Designing an antibody against ribosome-binding factor A

An arginine flanked by aromatic residues marks the strand face of this site on ribosome-binding factor A from Spirochaetota, and a glutamate-rich patch lies nearby. The binder is an antibody Fv. All structures and binding effects here come from computation, and none has been tested experimentally.

Target: MAENIRLRRVESSIQNEIGMMILRQMIKDPRVTETMTVTRVEVSKDIAYAKVYISSLAGEHSLEEGVQALNHAAGFIQARVARQIKTKNTPKLRFFEDHSIELGVEMTRKLEELDR

Starting Fv: VH: EVQLVESGGGLVQPGGSLRLSCATSGFTFSYYHMSWVRQPPGKALEWLGFIRIKRYGYTTEYSASVKGRFSISRDNSQSILYLQMNTLRAEDSATYYCARVNFNDYAMDYWGQGTSVTVSS VL: DIVMTQSPSSLAVSAGEKVTMSCKSSQSLFNSDYDGNALAWYQQKPGQSPKLLIYWASFRASGVPDRFTGSGSGTDFTLTINGVQAEDLAVYYCKQRIKGITFGGGTKLELK

In silico complex, binder last:
């Protein structure tokens, strides 16, 4: 019970910090755009590893390319996350594509076109 | 919870054809690449191929062992993955698994229980 | 084709022991687009379908106990089980994703 609450708090902290880094364009690779969103974070029980899911609206660069750039910058991102998280260990990060927002927006546009 | 259920296996003669189905639930099927893997009795896993999502043009890749004989397709409206197997040989006898694919590393995070295919005269 | 070689083919250990098993690839598994090694480990218990243990060489999948550790880079990879338990009786497969997908031949873990 208390362990699961702690893990969820760590996940939320990582999600918020990385979301803010993306929004403020702190990652200088142009493949990372401010329209990218962290949709979920999964942290291992020992807080050694984190899987970070990234979704995007349609943008200038593909979601795949943005996720590649985030993985290339993972060490930089981990270091900044470490400054914000009050745990013994800061997890190593891996970033993954999440197509939920992209596909959901396309479905909404199609439904609105049909209603016209 | 994520579920994948294969069906359509059975006994078939050499040179025959068979179509396997993988019914999925507990996740939005259209969001994920999908893969087929087989395992002959008592032997190692063998990857067969995968099919990508619509955003990636439904592109496929196949292992050399099945390329030209097998084809993978998907029905996103029904959340079903298919494997069409043609020109079957005795060495195609195996348990066939479908699996959900992670995007970046193509790791297979959820697997079905498998369906058995036996190719025998 | 990238060849994946696992060793040993089988081993038997007592509960609580540390186990290591090897996976070697004929080509480097480093993917520069992701700055990582495209190597995964799977566990298959008797009569069950495979289960993902490790992705990107060293990252534990959700729900995997911390006694499982993946390590290595390039062409040489290791799965370590620190304190083997009875439920770890399985065959372990490594898998590459640089060119196509190839599984290793497997390492069978038995308990004495």
């Amino acid at each position: 019970m208390a362990e699961n609450i702690r893990l969820r708090r760590v996940e939320s902290s990582i999600q918020n910090e990385i979301g803010m880094m993306i929004l403020r364009q702190m990652i200088k690779d142009p493949r990372v755009t401010e329209t990218m969103t962290v949709t979920r974070v999964e942290v291992s029980k020992d807080i050694a590893y984190a899987k970070v899911y990234i979704s995007s609206l349609a943008g200038e660069h593909s979601l795949e390319e943005g996720v590649q750039a985030l993985n290339h910058a993972a060490g930089f991102i981990q270091a900044r996350v470490a400054r914000q998280i009050k745990t013994k260990n800061t997890p190593k990060l891996r970033f993954f594509e999440d197509h939920s927002i992209e596909l959901g927006v396309e479905m909404t546009r199609k439904l609105e076109e049909l209603d016209r | 919870e994520v579920q994948l259920v294969e069906s359509g296996g059975g006994l078939v003669q050499p040179g025959g054809s068979l179509r396997l189905s993988c019914a999925t639930s507990g996740f939005t099927f259209s969001y994920y690449h999908m893969s087929w893997v087989r395992q002959p009795p008592g032997k190692a896993l063998e990857w067969l191929g995968f099919i990508r999502i619509k955003r990636y043009g439904y592109t496929t890749e196949y292992s050399a062992s099945v390329k030209g004989r097998f084809s993978i397709s998907r029905d996103n409206s029904q959340s079903i993955l298919y494997l069409q197997m043609n020109t079957l040989r005795a060495e195609d006898s195996a348990t066939y698994y479908c699996a959900r694919v992670n995007f970046n590393d193509y790791a297979m995070d959820y697997w079905g229980q498998g369906t058995s295919v036996t190719v025998s005269s | 084709d990238i060849v994946m070689t696992q060793s040993p083919s089988s081993l038997a250990v007592s509960a609580g022991e540390k186990v290591t098993m090897s996976c070697k690839s004929s080509q480097s598994l480093f993917n520069s687009d992701y700055d990582g090694n495209a190597l995964a480990w799977y566990q298959q218990k008797p009569g069950q379908s495979p289960k993902l243990l490790i992705y990107w060489a060293s990252f534990r999948a959700s729900g995997v106990p911390d006694r499982f550790t993946g390590s290595g880079s390039g062409t040489d990879f290791t799965l370590t089980i620190n304190g083997v338990q009875a439920e770890d009786l399985a065959v372990y497969y490594c898998k590459q994703r640089i060119k196509g997908i190839t599984f290793g031949g497997g390492t069978k873990l038995e308990l004495k």

Numbering is sequential along each chain rather than by an antibody scheme. Binder residues carry VH or VL, and bare residues are the target's. At the start, VL covers that arginine, R94, along with Y49 and F96, while VH reaches E64, E97 and H99. Each variant is built on the current lead and compared with it.

The first variant pairs VH Y31→D in CDR-H1 with VL Y55→E in the framework, and predicted binding is stronger. VH 31 trades contact with S100 and L103 for H99. VL E55 still rests against F96, as the tyrosine did, and adds a salt bridge to K51. That charge pairing is a plausible source of the gain, though neither mutation is tested alone. Both carry forward.

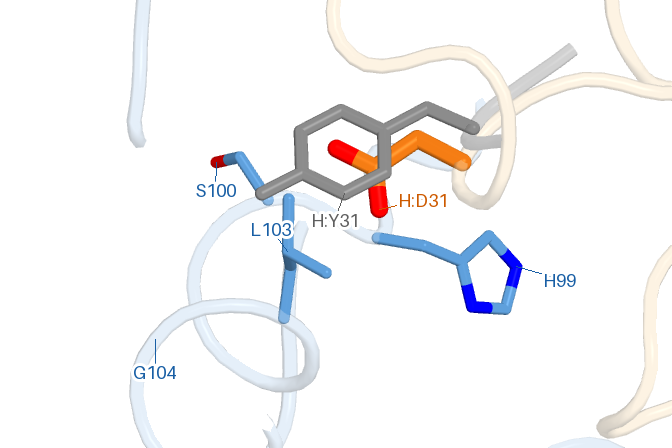
VH Y31→D near H99, S100 and L103, with the old side chain gray, the new one orange and target residues blue. Dashes in these pictures mark polar contacts in a single prediction; the text follows the consensus of the predictions, so the two can differ.

With VH R55→V in CDR-H2 and VL Y34→D in CDR-L1, predicted affinity decreases sharply. In the lead, VH R55 only grazes H99 here, while VL Y34 lies against Q68 and hydrogen-bonds to R94 through its backbone. The variant cannot be placed reliably on the target. Losing the ring or making the binder more negative near an acidic patch could be responsible.

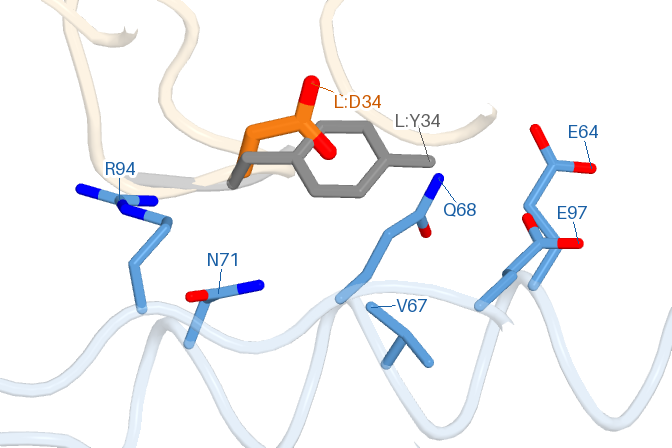
VL Y34→D laid onto the earlier pose, near E64, Q68, N71 and R94.

VL S32→Y in CDR-L1 leaves predicted binding essentially unchanged. Both residues hydrogen-bond to H72 through their backbone, so the side chain probably matters little. The serine stays.

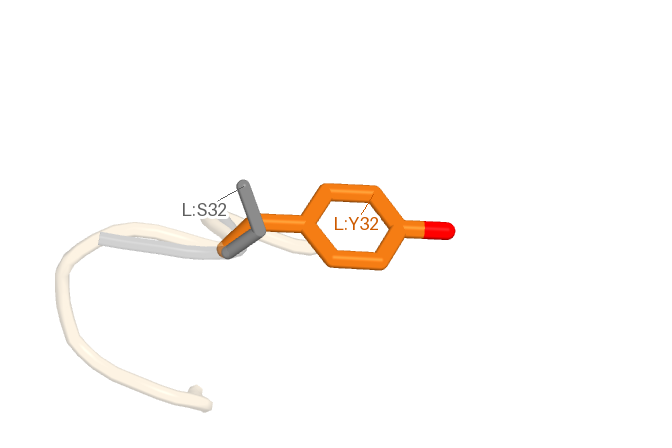
VL S32→Y, with no target residue close enough to be drawn.

The combination of VH Y56→F in CDR-H2 and VL G36→F in CDR-L1 is strongly disfavored by the calculation. No dependable binding mode emerges. VH Y56 hydrogen-bonds to E97, which phenylalanine's side chain cannot do. VL G36 just brushes R94, and a bulky replacement might distort its loop. Either could explain the loss.

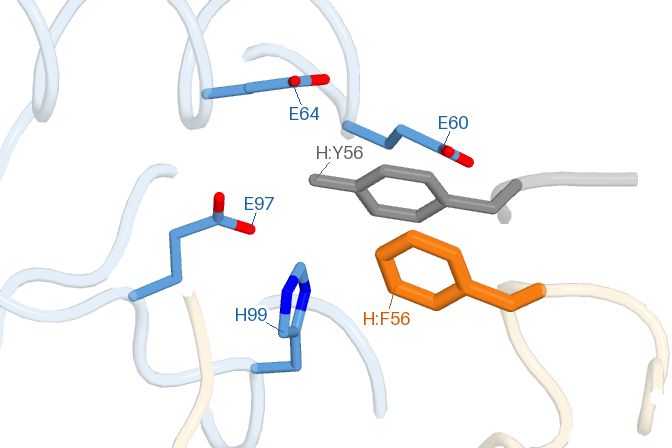
VH Y56→F near E60, E64, E97 and H99.

Next come VH I53→L in CDR-H2, VL D33→A in CDR-L1, and VL S58→A and VL R60→K in CDR-L2, which together leave predicted affinity about the same. VL A33 retains the contacts with Q68 and H72, and VL A58 still touches Y49. VL K60 keeps the salt bridge to D46 and the backbone bond to K51 but leaves Y49, while VH L53 loses H99. With most contacts preserved, the set seems tolerated, but it is not carried forward.

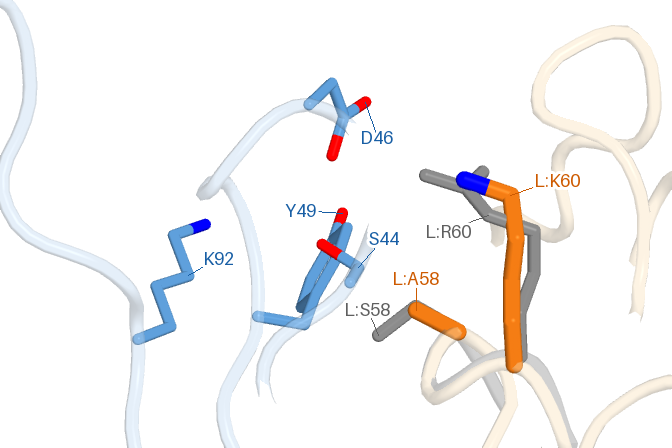
VL R60→K and VL S58→A near S44, D46, Y49 and K92.

For VH F29→L, VH D31→Y, VH R55→K and VL G36→P, predicted binding is much weaker. Among the original residues, VH F29 in CDR-H1 has no steady target contact, VH D31 touches H99, and the other two make only glancing contact. The variant's placement is uncertain, and these sparse contacts do not explain why. Altered loop shapes, particularly from the proline, are one possibility.

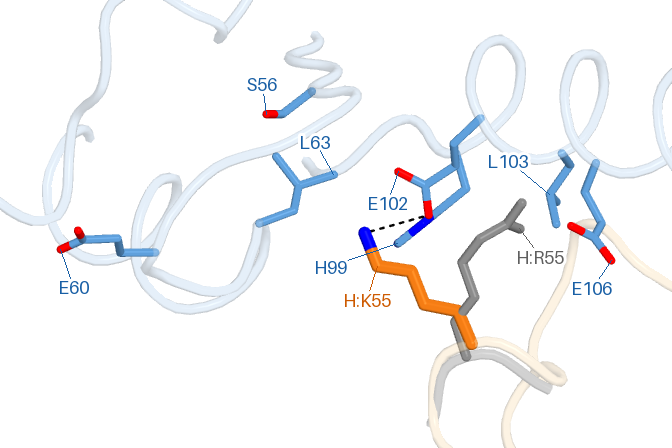
VH R55→K near E60, H99, E102 and E106.

Putting tyrosines in place of two aspartates, VH D31→Y and VL D33→Y, lowers predicted affinity greatly. The lead uses these positions to contact H99, Q68 and H72, whereas the variant finds no convincing fit. Since the starting design accommodates VH Y31, suspicion falls on crowding at VL 33, but that mutation is not isolated.

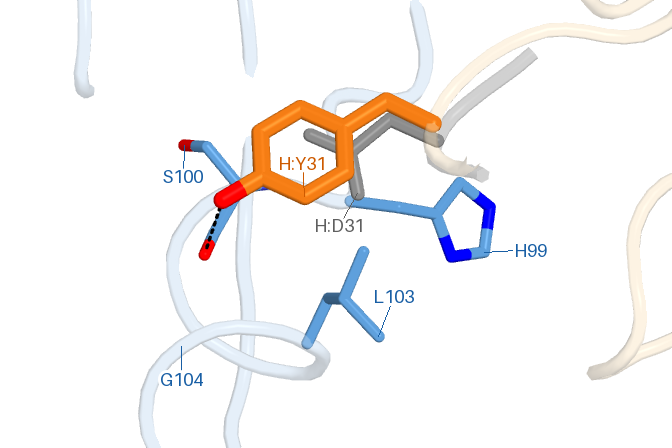
VH D31→Y near H99, S100 and L103.

On its own, VL F59→D in CDR-L2 makes predicted binding far weaker. The phenylalanine lies across Y49, K51, K92, L93 and R94, and without it the model cannot settle on a complex. Aspartate might look attractive among these basic residues, but their long hydrocarbon stems and the ring of Y49 appear to call for a broad nonpolar partner.

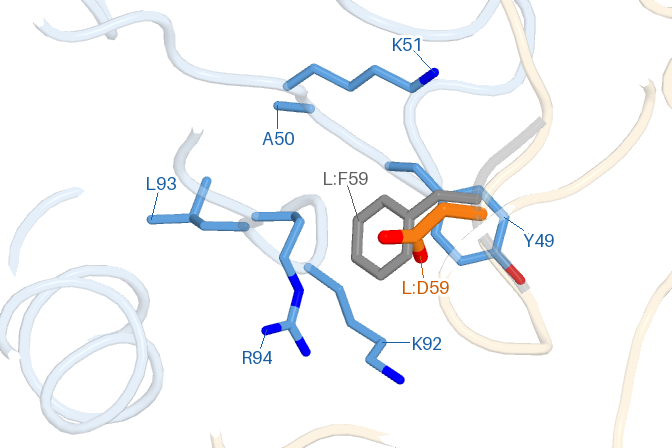
VL F59→D laid onto the earlier pose, near Y49, K51, K92, L93 and R94.

The calculation heavily disfavors the charge reversal VL E55→K. The salt bridge to K51 is no longer possible, and no reliable arrangement is found. Lysine likely repels K51, which fits with neutral tyrosine being workable here and glutamate appearing in an improved design.

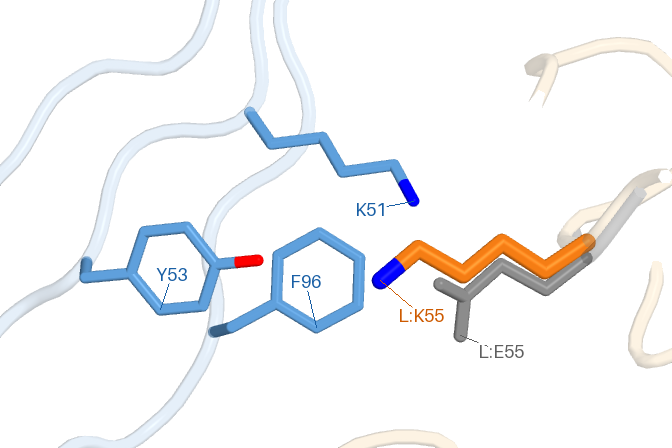
VL E55→K laid onto the earlier pose, near K51, Y53 and F96.

VH D31→T increases predicted affinity. Threonine keeps the contact with H99 and also reaches L103. Its methyl group probably suits leucine better than a carboxylate does, and shedding negative charge may help near this acidic region. This becomes the current lead.

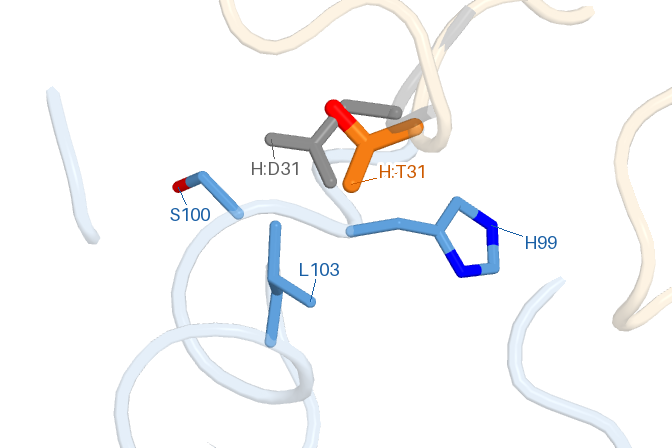
VH D31→T near H99, S100 and L103.

When VH S30→W in CDR-H1 joins VL W56→D in CDR-L2, predicted binding is much weaker. VH S30 only skims L103, but VL W56 lies against R94 and F96. The variant has no trustworthy placement. Removing the indole from that arginine and aromatic pair seems the likelier cause, though added bulk at VH 30 could contribute.

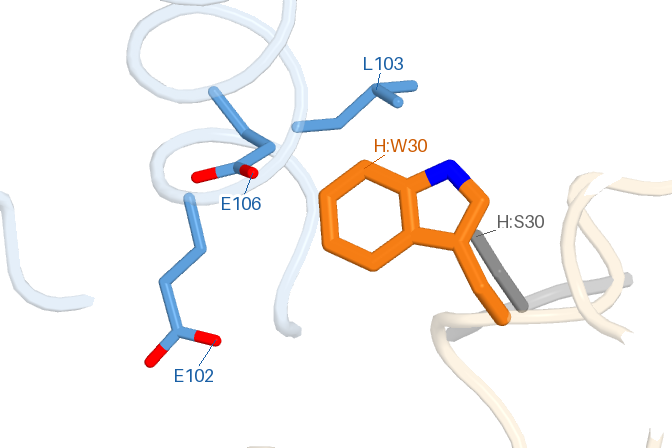
VH S30→W near E102, L103 and E106.

A variant with VH Y56→H, VH F103→R in CDR-H3, VL F30→L in CDR-L1 and VL S58→I is favored by the calculation. The Fv shifts on the target. Where VH F103 rested against E97 and H99, the arginine forms salt bridges with E60, E64 and E97 and hydrogen-bonds to the backbone of E60. VH 56 switches its hydrogen bond from E97 to E64. VL I58 still touches Y49, and VL 30 remains without steady contact.

In the shift, VH T31 moves from H99 to E60, VH I53 leaves H99, and VH R55 gains H61 while giving up a salt bridge to E102. Placing a positive charge among glutamates is an appealing explanation, but the gain belongs to the whole set. All four mutations enter the current lead.

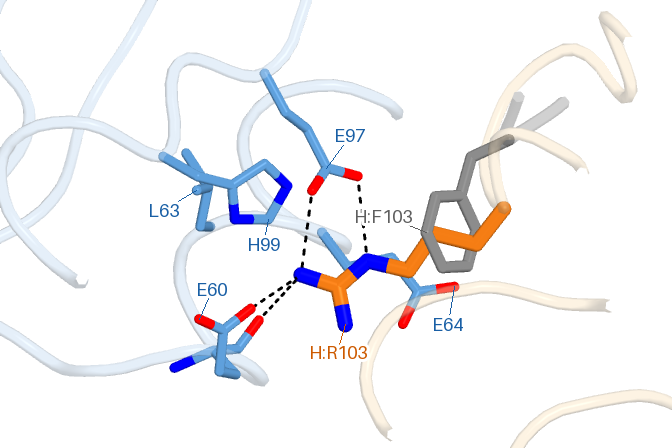
VH F103→R near E60, E64, E97 and H99, with the old binder laid onto the new pose.

With VL F59→L, predicted affinity falls steeply. Leucine keeps Y49 and R94 and picks up F96, but loses K92 and L93. Farther away, VH H56 sits less snugly against E64, as does VH R103 against E97. Taken with the aspartate result, this suggests that the position needs the flat ring as well as hydrophobicity.

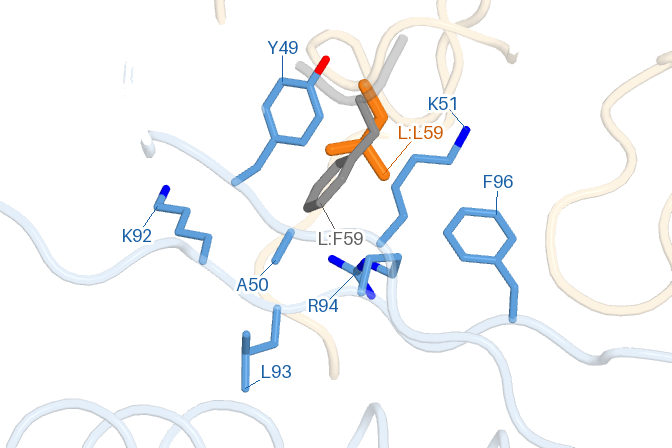
VL F59→L near Y49, K92, L93, R94 and F96.

Combining VH T31→Y, VH R103→H, VL D33→E and VL R60→W gives weaker predicted binding. VH H103 still touches E64 and hydrogen-bonds to E97, but the salt bridges are gone. VH Y31 adds E102, VL E33 trades a bond to H72 for one to Q68, and VL W60 spreads over E42, V43, S44, Y49 and K51. The added contact may not compensate for the lost charge pairing, although no single mutation can be blamed.

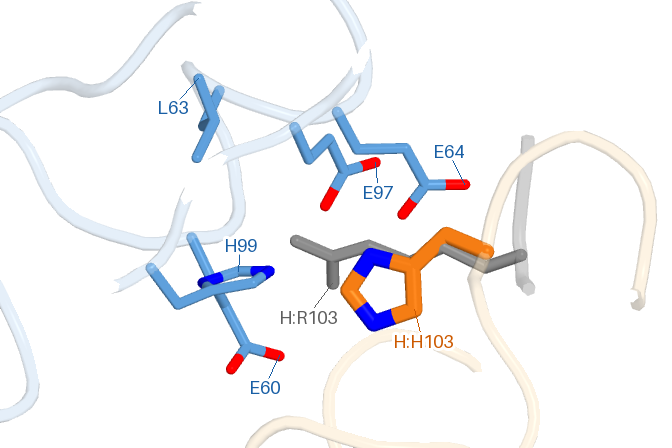
VH R103→H near E60, E64, E97 and H99.

The best design overall is therefore the lead that introduced VH R103. It carries VH Y31→T, VH Y56→H, VH F103→R, VL F30→L, VL Y55→E and VL S58→I. Its interface is modeled with confidence, and its predicted binding is much stronger than at the start.

Final Fv: VH: EVQLVESGGGLVQPGGSLRLSCATSGFTFSTYHMSWVRQPPGKALEWLGFIRIKRHGYTTEYSASVKGRFSISRDNSQSILYLQMNTLRAEDSATYYCARVNRNDYAMDYWGQGTSVTVSS VL: DIVMTQSPSSLAVSAGEKVTMSCKSSQSLLNSDYDGNALAWYQQKPGQSPKLLIEWAIFRASGVPDRFTGSGSGTDFTLTINGVQAEDLAVYYCKQRIKGITFGGGTKLELK

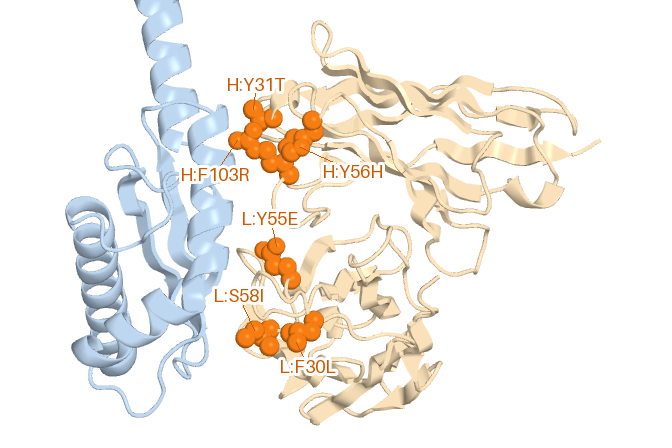
The final complex, with the target pale blue, the binder pale orange and side chains that differ from the start as orange spheres.

On the strand face, the predictions favor phenylalanine at VL 59, covering Y49, K92, L93 and R94, and an acidic VL 55 opposite K51. Tryptophan at VL 56 also looks worth keeping against R94. At the acidic patch, they favor arginine at VH 103 among E60, E64 and E97, supported by hydrogen-bonding side chains at VH 55 and VH 56, and threonine over aspartate at VH 31. The evidence for VL 56, VH 55, VH 56 and VH 103 comes only from combined mutations.

The clearest things to avoid are a smaller or acidic replacement for VL F59 and a positive charge facing K51. Replacing VL G36 or VL Y34, or putting a ring at VL 33, also looks risky in the models, though none of these is tested alone.